# Side-chain replacements in a nanobody against a Microvirga helix-turn-helix protein

Target, a helix-turn-helix domain-containing protein from Microvirga: MQIASSGGRRLRHAALAGRKLALETGRTVTRKELSAAARDAGKALDLRPAQRAVLSELVACWGEQEWERLLVWPSNDYFMTRTGLTERAIRRILRQLVDLQLVTPKDSPNGKRFAVKDLAGQVVDAFGFDLTPVYARRGDWAVMLLEQKQLREV

Starting nanobody (VHH), 122 residues: QVQLVESGGGLVQAGASLRLSCAASGSLSGIEIYAMGWYRQAPGKQRELVAAIASSSGYTNYADSVKGRFTISRDRAKNMVYLQMNSLKPEDTAVYYCNFGYFYGGGGGSSWGQGTQVTVSS

Structure prediction before any mutation:
Amino acid sequence: MQIASSGGRRLRHAALAGRKLALETGRTVTRKELSAAARDAGKALDLRPAQRAVLSELVACWGEQEWERLLVWPSNDYFMTRTGLTERAIRRILRQLVDLQLVTPKDSPNGKRFAVKDLAGQVVDAFGFDLTPVYARRGDWAVMLLEQKQLREV
Amino acid sequence: QVQLVESGGGLVQAGASLRLSCAASGSLSGIEIYAMGWYRQAPGKQRELVAAIASSSGYTNYADSVKGRFTISRDRAKNMVYLQMNSLKPEDTAVYYCNFGYFYGGGGGSSWGQGTQVTVSS
Repeated sequence: MQIASSGGRRLRHAALAGRKLALETGRTVTRKELSAAARDAGKALDLRPAQRAVLSELVACWGEQEWERLLVWPSNDYFMTRTGLTERAIRRILRQLVDLQLVTPKDSPNGKRFAVKDLAGQVVDAFGFDLTPVYARRGDWAVMLLEQKQLREV
Repeated sequence: QVQLVESGGGLVQAGASLRLSCAASGSLSGIEIYAMGWYRQAPGKQRELVAAIASSSGYTNYADSVKGRFTISRDRAKNMVYLQMNSLKPEDTAVYYCNFGYFYGGGGGSSWGQGTQVTVSS
């Protein structure tokens, strides 16, 4: 078994792991599309309710942008306020989402999360989480959901 | 509007091979195809999934009845999906349909082809 702790699940997760993911060039991502991808990922990976809530709040932080930057930088306090979870639970869940390759951490030297802005006030970089994996893998979610439907109908 | 055309079907004897192809055409501007698949429908039966492939990663899923005999593949640049069918059995007789899932302008959709008949005689 290449990727599953209980057979097929670990294999599927390992097959997704380690690939460099990128947005298609010239494609604008909308919040609606990103939200749908996150919902589908939650279903495909059978995420627990708290994991789905944190992932949903990551998406909610994202402003629509025309290009490749699906970066967000919410504090743990933001998550605590929005979800009602403890800081320990938030840290654990964020680590779980990273381990599932749904998001990628982009860490600053001191561990803080923030945006870098130019003189015009435009965001040009950020330290926090890159949401690209959950979006770029939406085909994987679709195929996994078809597999789940297939098993139920047998 | 994405239009799909299947090809490669026919009448063959048991044990033979066929290769199905499906091409997407029409207005593809602003469309991102994320998943592709093959379904089949035998007379009197419901349409069933045969194989699916995620466009970007190449992750695949197969119906149990075709594992080891059928292989799905795609050509992302040409917006094509293929189904190599080996060791065909009479039970594989069906109309085969391709299906593409895609996004456009904040929405999503899917398209089906018209189907191609595969008949496997004993």

The site considered here was mostly helical and drew on two stretches of the target, E24 to A36 and Y135 to Q150, which mixed charged and nonpolar side chains. Numbering ran sequentially along each chain, without an antibody scheme, and residues below belong to the binder unless marked as the target's.

Every structure and binding outcome was a prediction from a modeled interface, and none was measured. Each variant was built on the template, the best design up to that point. The first template was the starting nanobody, which had no reliable pose on the target.

## Variant 1: E32→Q/Y59→D/F103→V

One residue was replaced in each of CDR1, CDR2 and CDR3, none with assignable contacts. The variant was predicted to be a worse binder than the template. It also lacked a reliable pose, so contacts could not explain the decline.

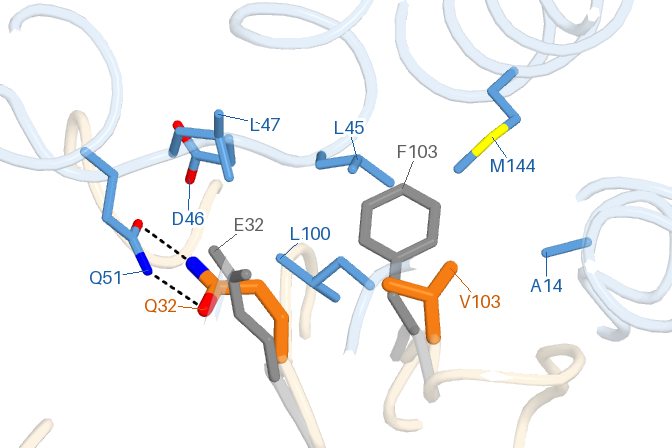
E32→Q/F103→V with target residues including L45, D46 and M144, showing old side chains in gray, new ones in orange and the target's in blue. Only one of the repeated predictions is pictured each time, with dashes for its possible hydrogen bonds; the description keeps to bonds found in a majority of the models.

## Variant 2: E32→D/G107→N/G108→Y

The CDR1 acid was shortened and two CDR3 glycines received side chains, again with no prior contacts to compare. The variant was expected to be far better able to bind, and became the template.

In the pose that emerged, D32 formed salt bridges with target R27 and R138, packed against that R27 and hydrogen-bonded to target Y135, though it lay near the like-charged target E24. Y108 rested on target A36 and hydrogen-bonded to target D40, while N107 had no steady partner. An acid between arginines and a ring over a small alanine plausibly supplied two anchors, but no replacement was isolated.

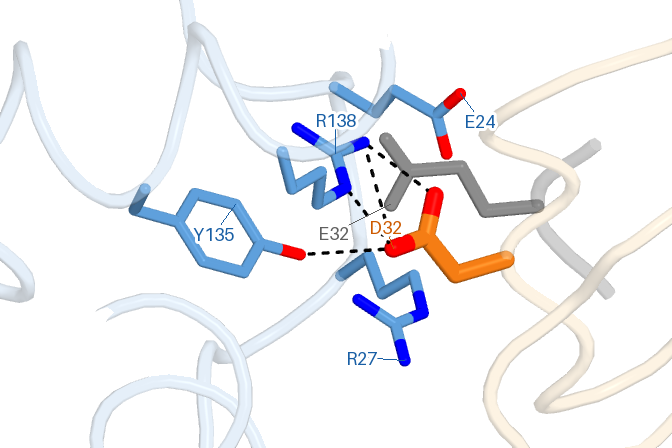
E32→D with target E24, R27, Y135 and R138.

## Variant 3: I31→D/D32→Y/G106→Y

In CDR1, I31 had no steady contact and D32 held the two target arginines. G106 in CDR3 grazed target T30, K32 and E33. In the prediction, the variant performed far worse than the template and lost its defined pose. An acid at 31 apparently could not stand in for one at 32, or the bulk at 106 did not fit, or both.

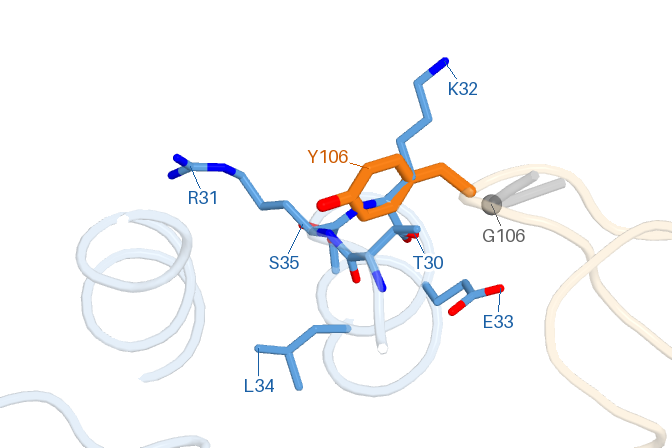
G106→Y with target residues T30 through S35.

## Variant 4: S57→K/Y59→R/F103→N

In CDR2, S57 hydrogen-bonded to target D140, and Y59 lay on target V143, M144 and E147, hydrogen-bonding to the last. F103 in CDR3 packed against target E33 and R138. The replacements left a much weaker predicted binder, with no dependable pose. Positive charges might have seemed suited to the nearby acids, but losing two aromatic packing surfaces probably outweighed any attraction.

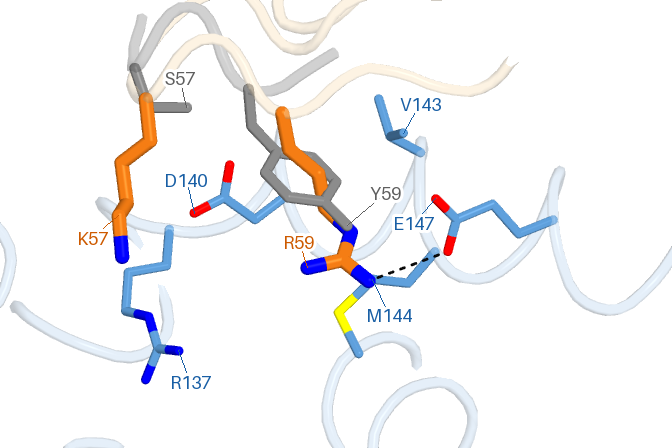
S57→K/Y59→R with target R137, D140, V143, M144 and E147.

## Variant 5: S56→V/G101→H/G105→R

S56 in CDR2 brushed target A136, and neither CDR3 glycine had a steady contact. Versus the template, the variant was computed to bind better, and all three replacements were carried forward.

The new contacts were faint: V56 with target A136 and R138, H101 with target L146, and R105 with target E33. Extra coverage at the rim or charge attraction may have helped, although such light contacts explained little.

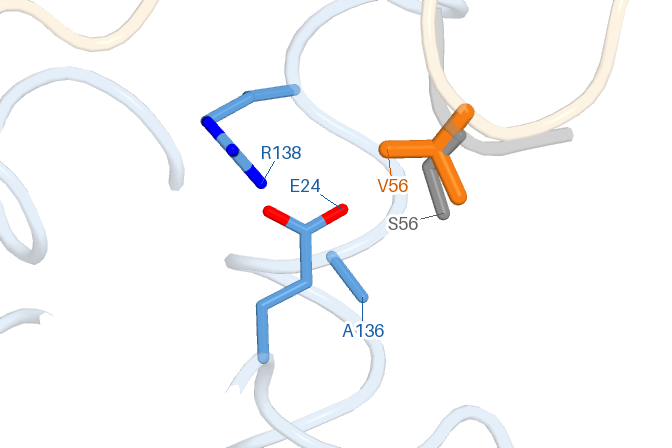
S56→V with target E24, A136 and R138.

## Variant 6: D32→Y/N107→Q

D32 still engaged target R27, Y135 and R138, and N107 now hydrogen-bonded to target K32. Predicted affinity went sharply down. Neither Y32 nor Q107 found a steady partner, and the pose shifted, costing F103 its packing on target A36 and G106 its backbone hydrogen bond to target E33. As in variant 3, removal of the acid was a likely cause, though the longer amide at 107 may have contributed.

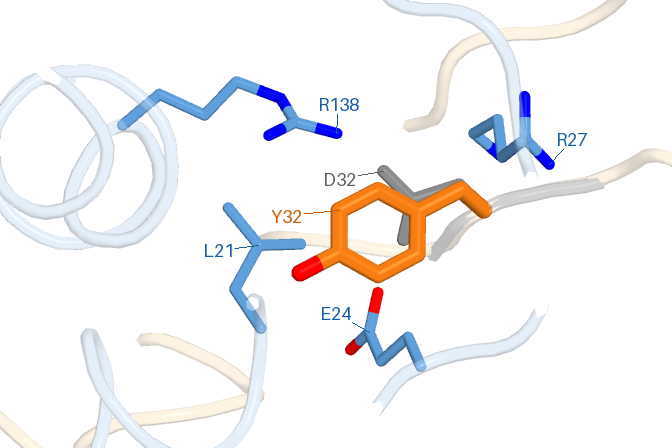
D32→Y with target L21, E24, R27 and R138.

## Variant 7: I31→L/I33→V

These CDR1 residues flanked D32. I31 only skimmed target R27, and I33 had no steady contact. The variant was predicted to be a better binder than the template and took its place.

Neither L31 nor V33 steadily touched the target. Elsewhere, G106 gained a backbone hydrogen bond to target K32, and Y108 gained packing on target E33. D32 lost its packing on target R27 and its bond to target Y135 and approached the like-charged target E33, while F103 left target A36. The benefit was presumably indirect, perhaps through loop shape.

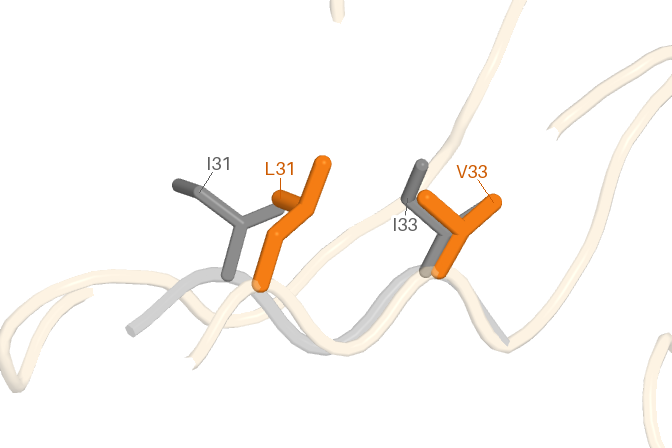
I31→L/I33→V, with no target residue near enough to draw.

## Variant 8: I53→V/G106→H

I53 in CDR2 lightly touched target V143, and the G106 backbone bonded to target K32. The variant was expected to be far less able to bind.

V53 kept the light contact. H106 packed against target T30 and E33 and hydrogen-bonded to the latter, and D32 regained target Y135, but Y108 lost its packing on target E33 and A36. A large side chain at 106 may have made its contacts at the tyrosine's expense, consistent with variant 3.

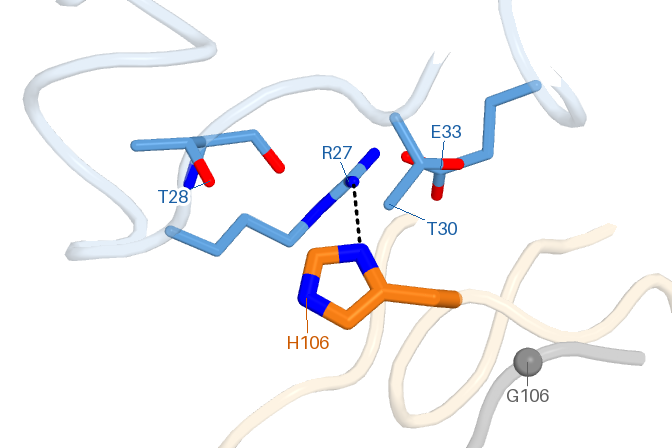
G106→H with target R27, T28, T30 and E33.

## Variant 9: V56→S/H101→G/Y108→G

Three positions reverted to their starting residues. V56 had grazed target A136 and R138, H101 had grazed target L146, and Y108 had covered target E33 and A36. The modeled variant performed far worse than the template.

S56 just reached target A136, and neither glycine held a contact. The pose moved, G106 and N107 lost their bonds to target K32, and Y59 came off target D140. Y108 had the most contact to lose, making it the likeliest cause.

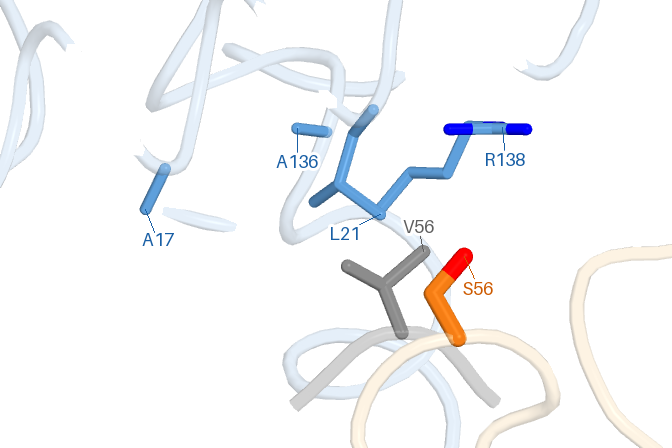
V56→S with target A17, L21, A136 and R138.

## Variant 10: D32→E/V56→S/Y108→G

The reversions at 56 and 108 were repeated with H101 retained, and D32, salt-bridged to target R138, was lengthened. This left a much weaker predicted binder.

E32 bridged target R27 and R138 and bonded to target Y135, and F103 gained packing on target R138. However, G108 had no steady contact, S56 only brushed target A136, and G106 lost its bond to target K32. Since glutamate engaged the arginines well, the two reversions shared with variant 9 seemed the more probable cause.

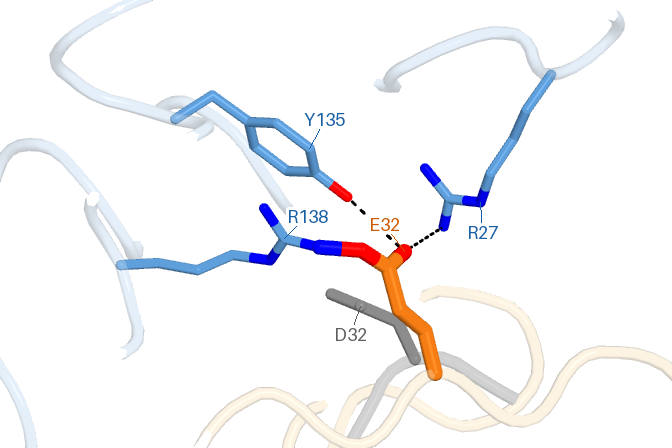
D32→E with target R27, Y135 and R138.

## Variant 11: S57→Y/N61→K

In CDR2, S57 hydrogen-bonded to target D140 and N61 lay against target E147. The variant was computed to bind about as well as the template, which was kept.

Y57 packed on target A136 and R137. K61 hydrogen-bonded to the backbone of target V143, M144 and L146 and packed against target V143, M144 and Q148. The new contacts apparently only balanced those given up.

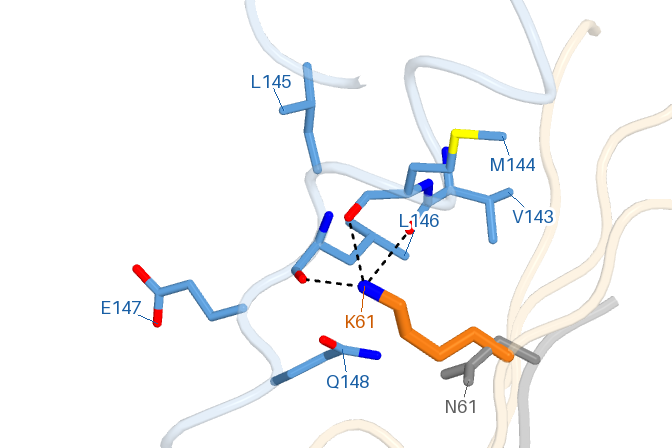
N61→K with target residues V143 through Q148.

## Variant 12: Y34→K/I53→M/Y59→M

Y34 in CDR1 covered target R138, G139 and A142. I53 skimmed target V143, and Y59 lay across target D140, V143 and M144. Predicted affinity dropped steeply.

The binder took a different pose, with K34 on target M144, M59 on target L146 and M53 still grazing target V143. The two rings had probably helped position it along the helix in a way flexible chains could not.

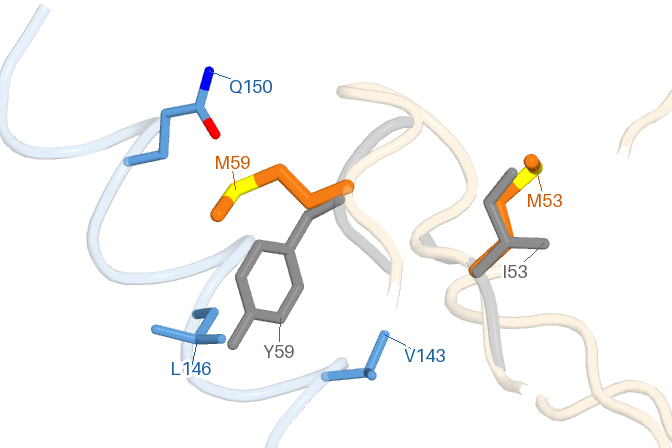
I53→M/Y59→M with target V143, L146 and Q150.

## Variant 13: G30→R/D32→N/S57→A

G30 in CDR1 brushed target R27, D32 paired with target R138, and S57 bonded to target D140. The variant was predicted to be a far worse binder than the template and had no reliable pose. Neutralizing the acid while adding a positive charge near the target arginines was a plausible cause. Loss of the serine bond may also have mattered, as alanine offered little in exchange.

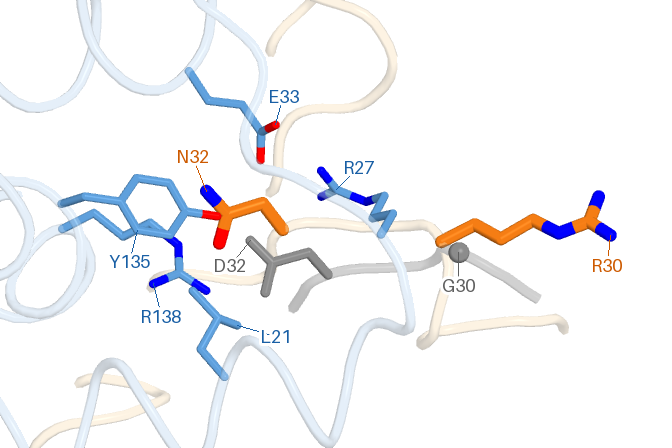
G30→R/D32→N with target L21, R27, E33, Y135 and R138.

## Variant 14: A54→R/Y59→F/F103→L

A54 in CDR2 sat against target G139 and D140, Y59 against target D140, V143 and M144, and F103 against target E33. The variant was expected to be much less able to bind, and could not be placed with confidence. Arginine may have been too large for the close approach at 54, though its effect was not separated from the other two replacements.

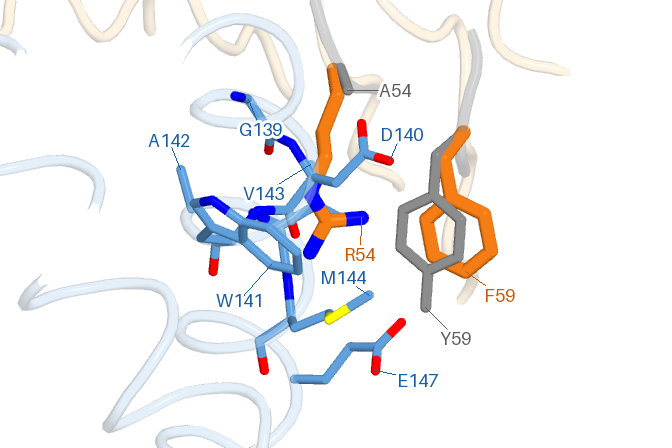
A54→R/Y59→F with target G139 through M144 and E147.

## Variant 15: Y34→N/A54→S/Y59→F

Y34, A54 and Y59 together covered the target helix between R138 and M144. In the prediction, the variant performed worse than the template.

S54 kept its packing and added hydrogen bonds to target D140, and F59 retained the tyrosine's partners. N34 packed on and bonded to target R138 but no longer covered target G139 and A142. D32 gained packing on target R27, while G106 lost its backbone bond and Y108 its packing. The added polar contacts seemingly did not repay the lost coverage.

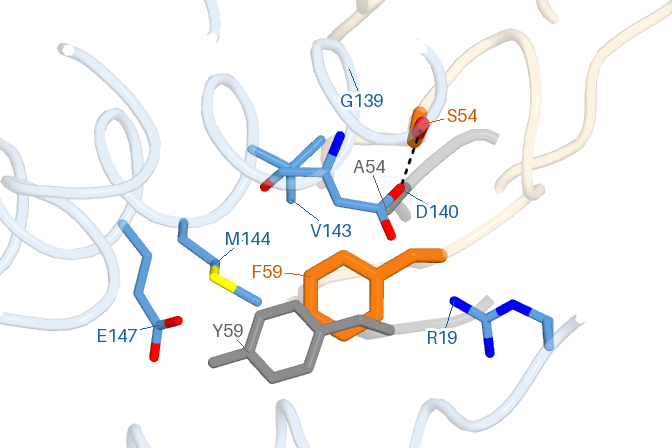
A54→S/Y59→F with target residues including G139, D140, V143 and M144.

## Variant 16: D32→E/Y34→L/Y59→F

D32 bridged to target R138, Y34 spanned target R138, G139 and A142, and Y59 rested on target D140, V143 and M144. The replacements left a weaker predicted binder.

E32 and F59 reproduced the old contacts, whereas L34 reached only target R138. N61 gained a bond to target E147, but N107 lost its bond to target K32 and Y108 its packing on target E33. Reduced coverage at 34 was again a likely cause, although both this variant and the previous one also lacked the Y59 hydroxyl.

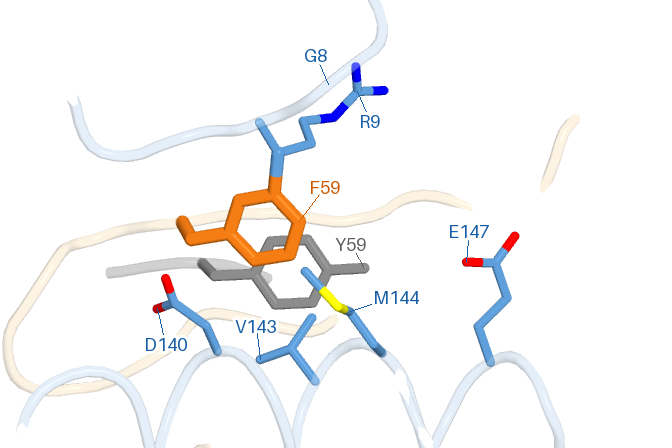
Y59→F with target residues including D140, V143, M144 and E147.

## The final design and the target's preferences

The best design was variant 7, predicted to bind far better than the start. It carried I31→L/E32→D/I33→V/S56→V/G101→H/G105→R/G107→N/G108→Y.

Final sequence: QVQLVESGGGLVQAGASLRLSCAASGSLSGLDVYAMGWYRQAPGKQRELVAAIASVSGYTNYADSVKGRFTISRDRAKNMVYLQMNSLKPEDTAVYYCNFHYFYRGNYGSSWGQGTQVTVSS

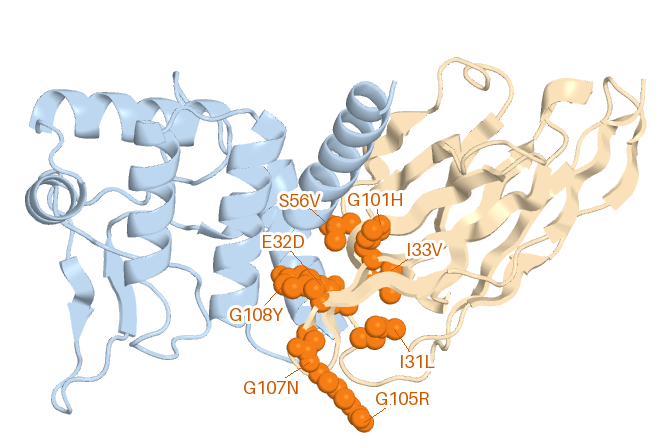
The whole final complex, with the target in pale blue, the binder in pale orange and side chains that differ from the start as orange spheres.

The predictions favored an acid at binder position 32 facing target R138, where both aspartate and glutamate formed a salt bridge. Along the target helix from R138 to M144, they favored aromatic rings at 34 and 59 and a small residue at 54. In CDR3, they favored F103 on target E33, Y108 over target E33 and A36, and G106 and N107 hydrogen-bonding to target K32. Three untested residues also made contacts: L49 with target L146, A52 with target V143, and R76 in a salt bridge with target E24, though near the like-charged target R138. Positions 57 and 61 tolerated a joint change.

The predictions disfavored variants that neutralized position 32, put bulk at 54 or 106, or removed the rings at 34, 59, 103 or 108. Because replacements always came in groups, each of these preferences remained an inference. New hydrogen bonds did not improve predicted binding when the CDR3 contacts around target K32, E33 and A36 were lost along the way.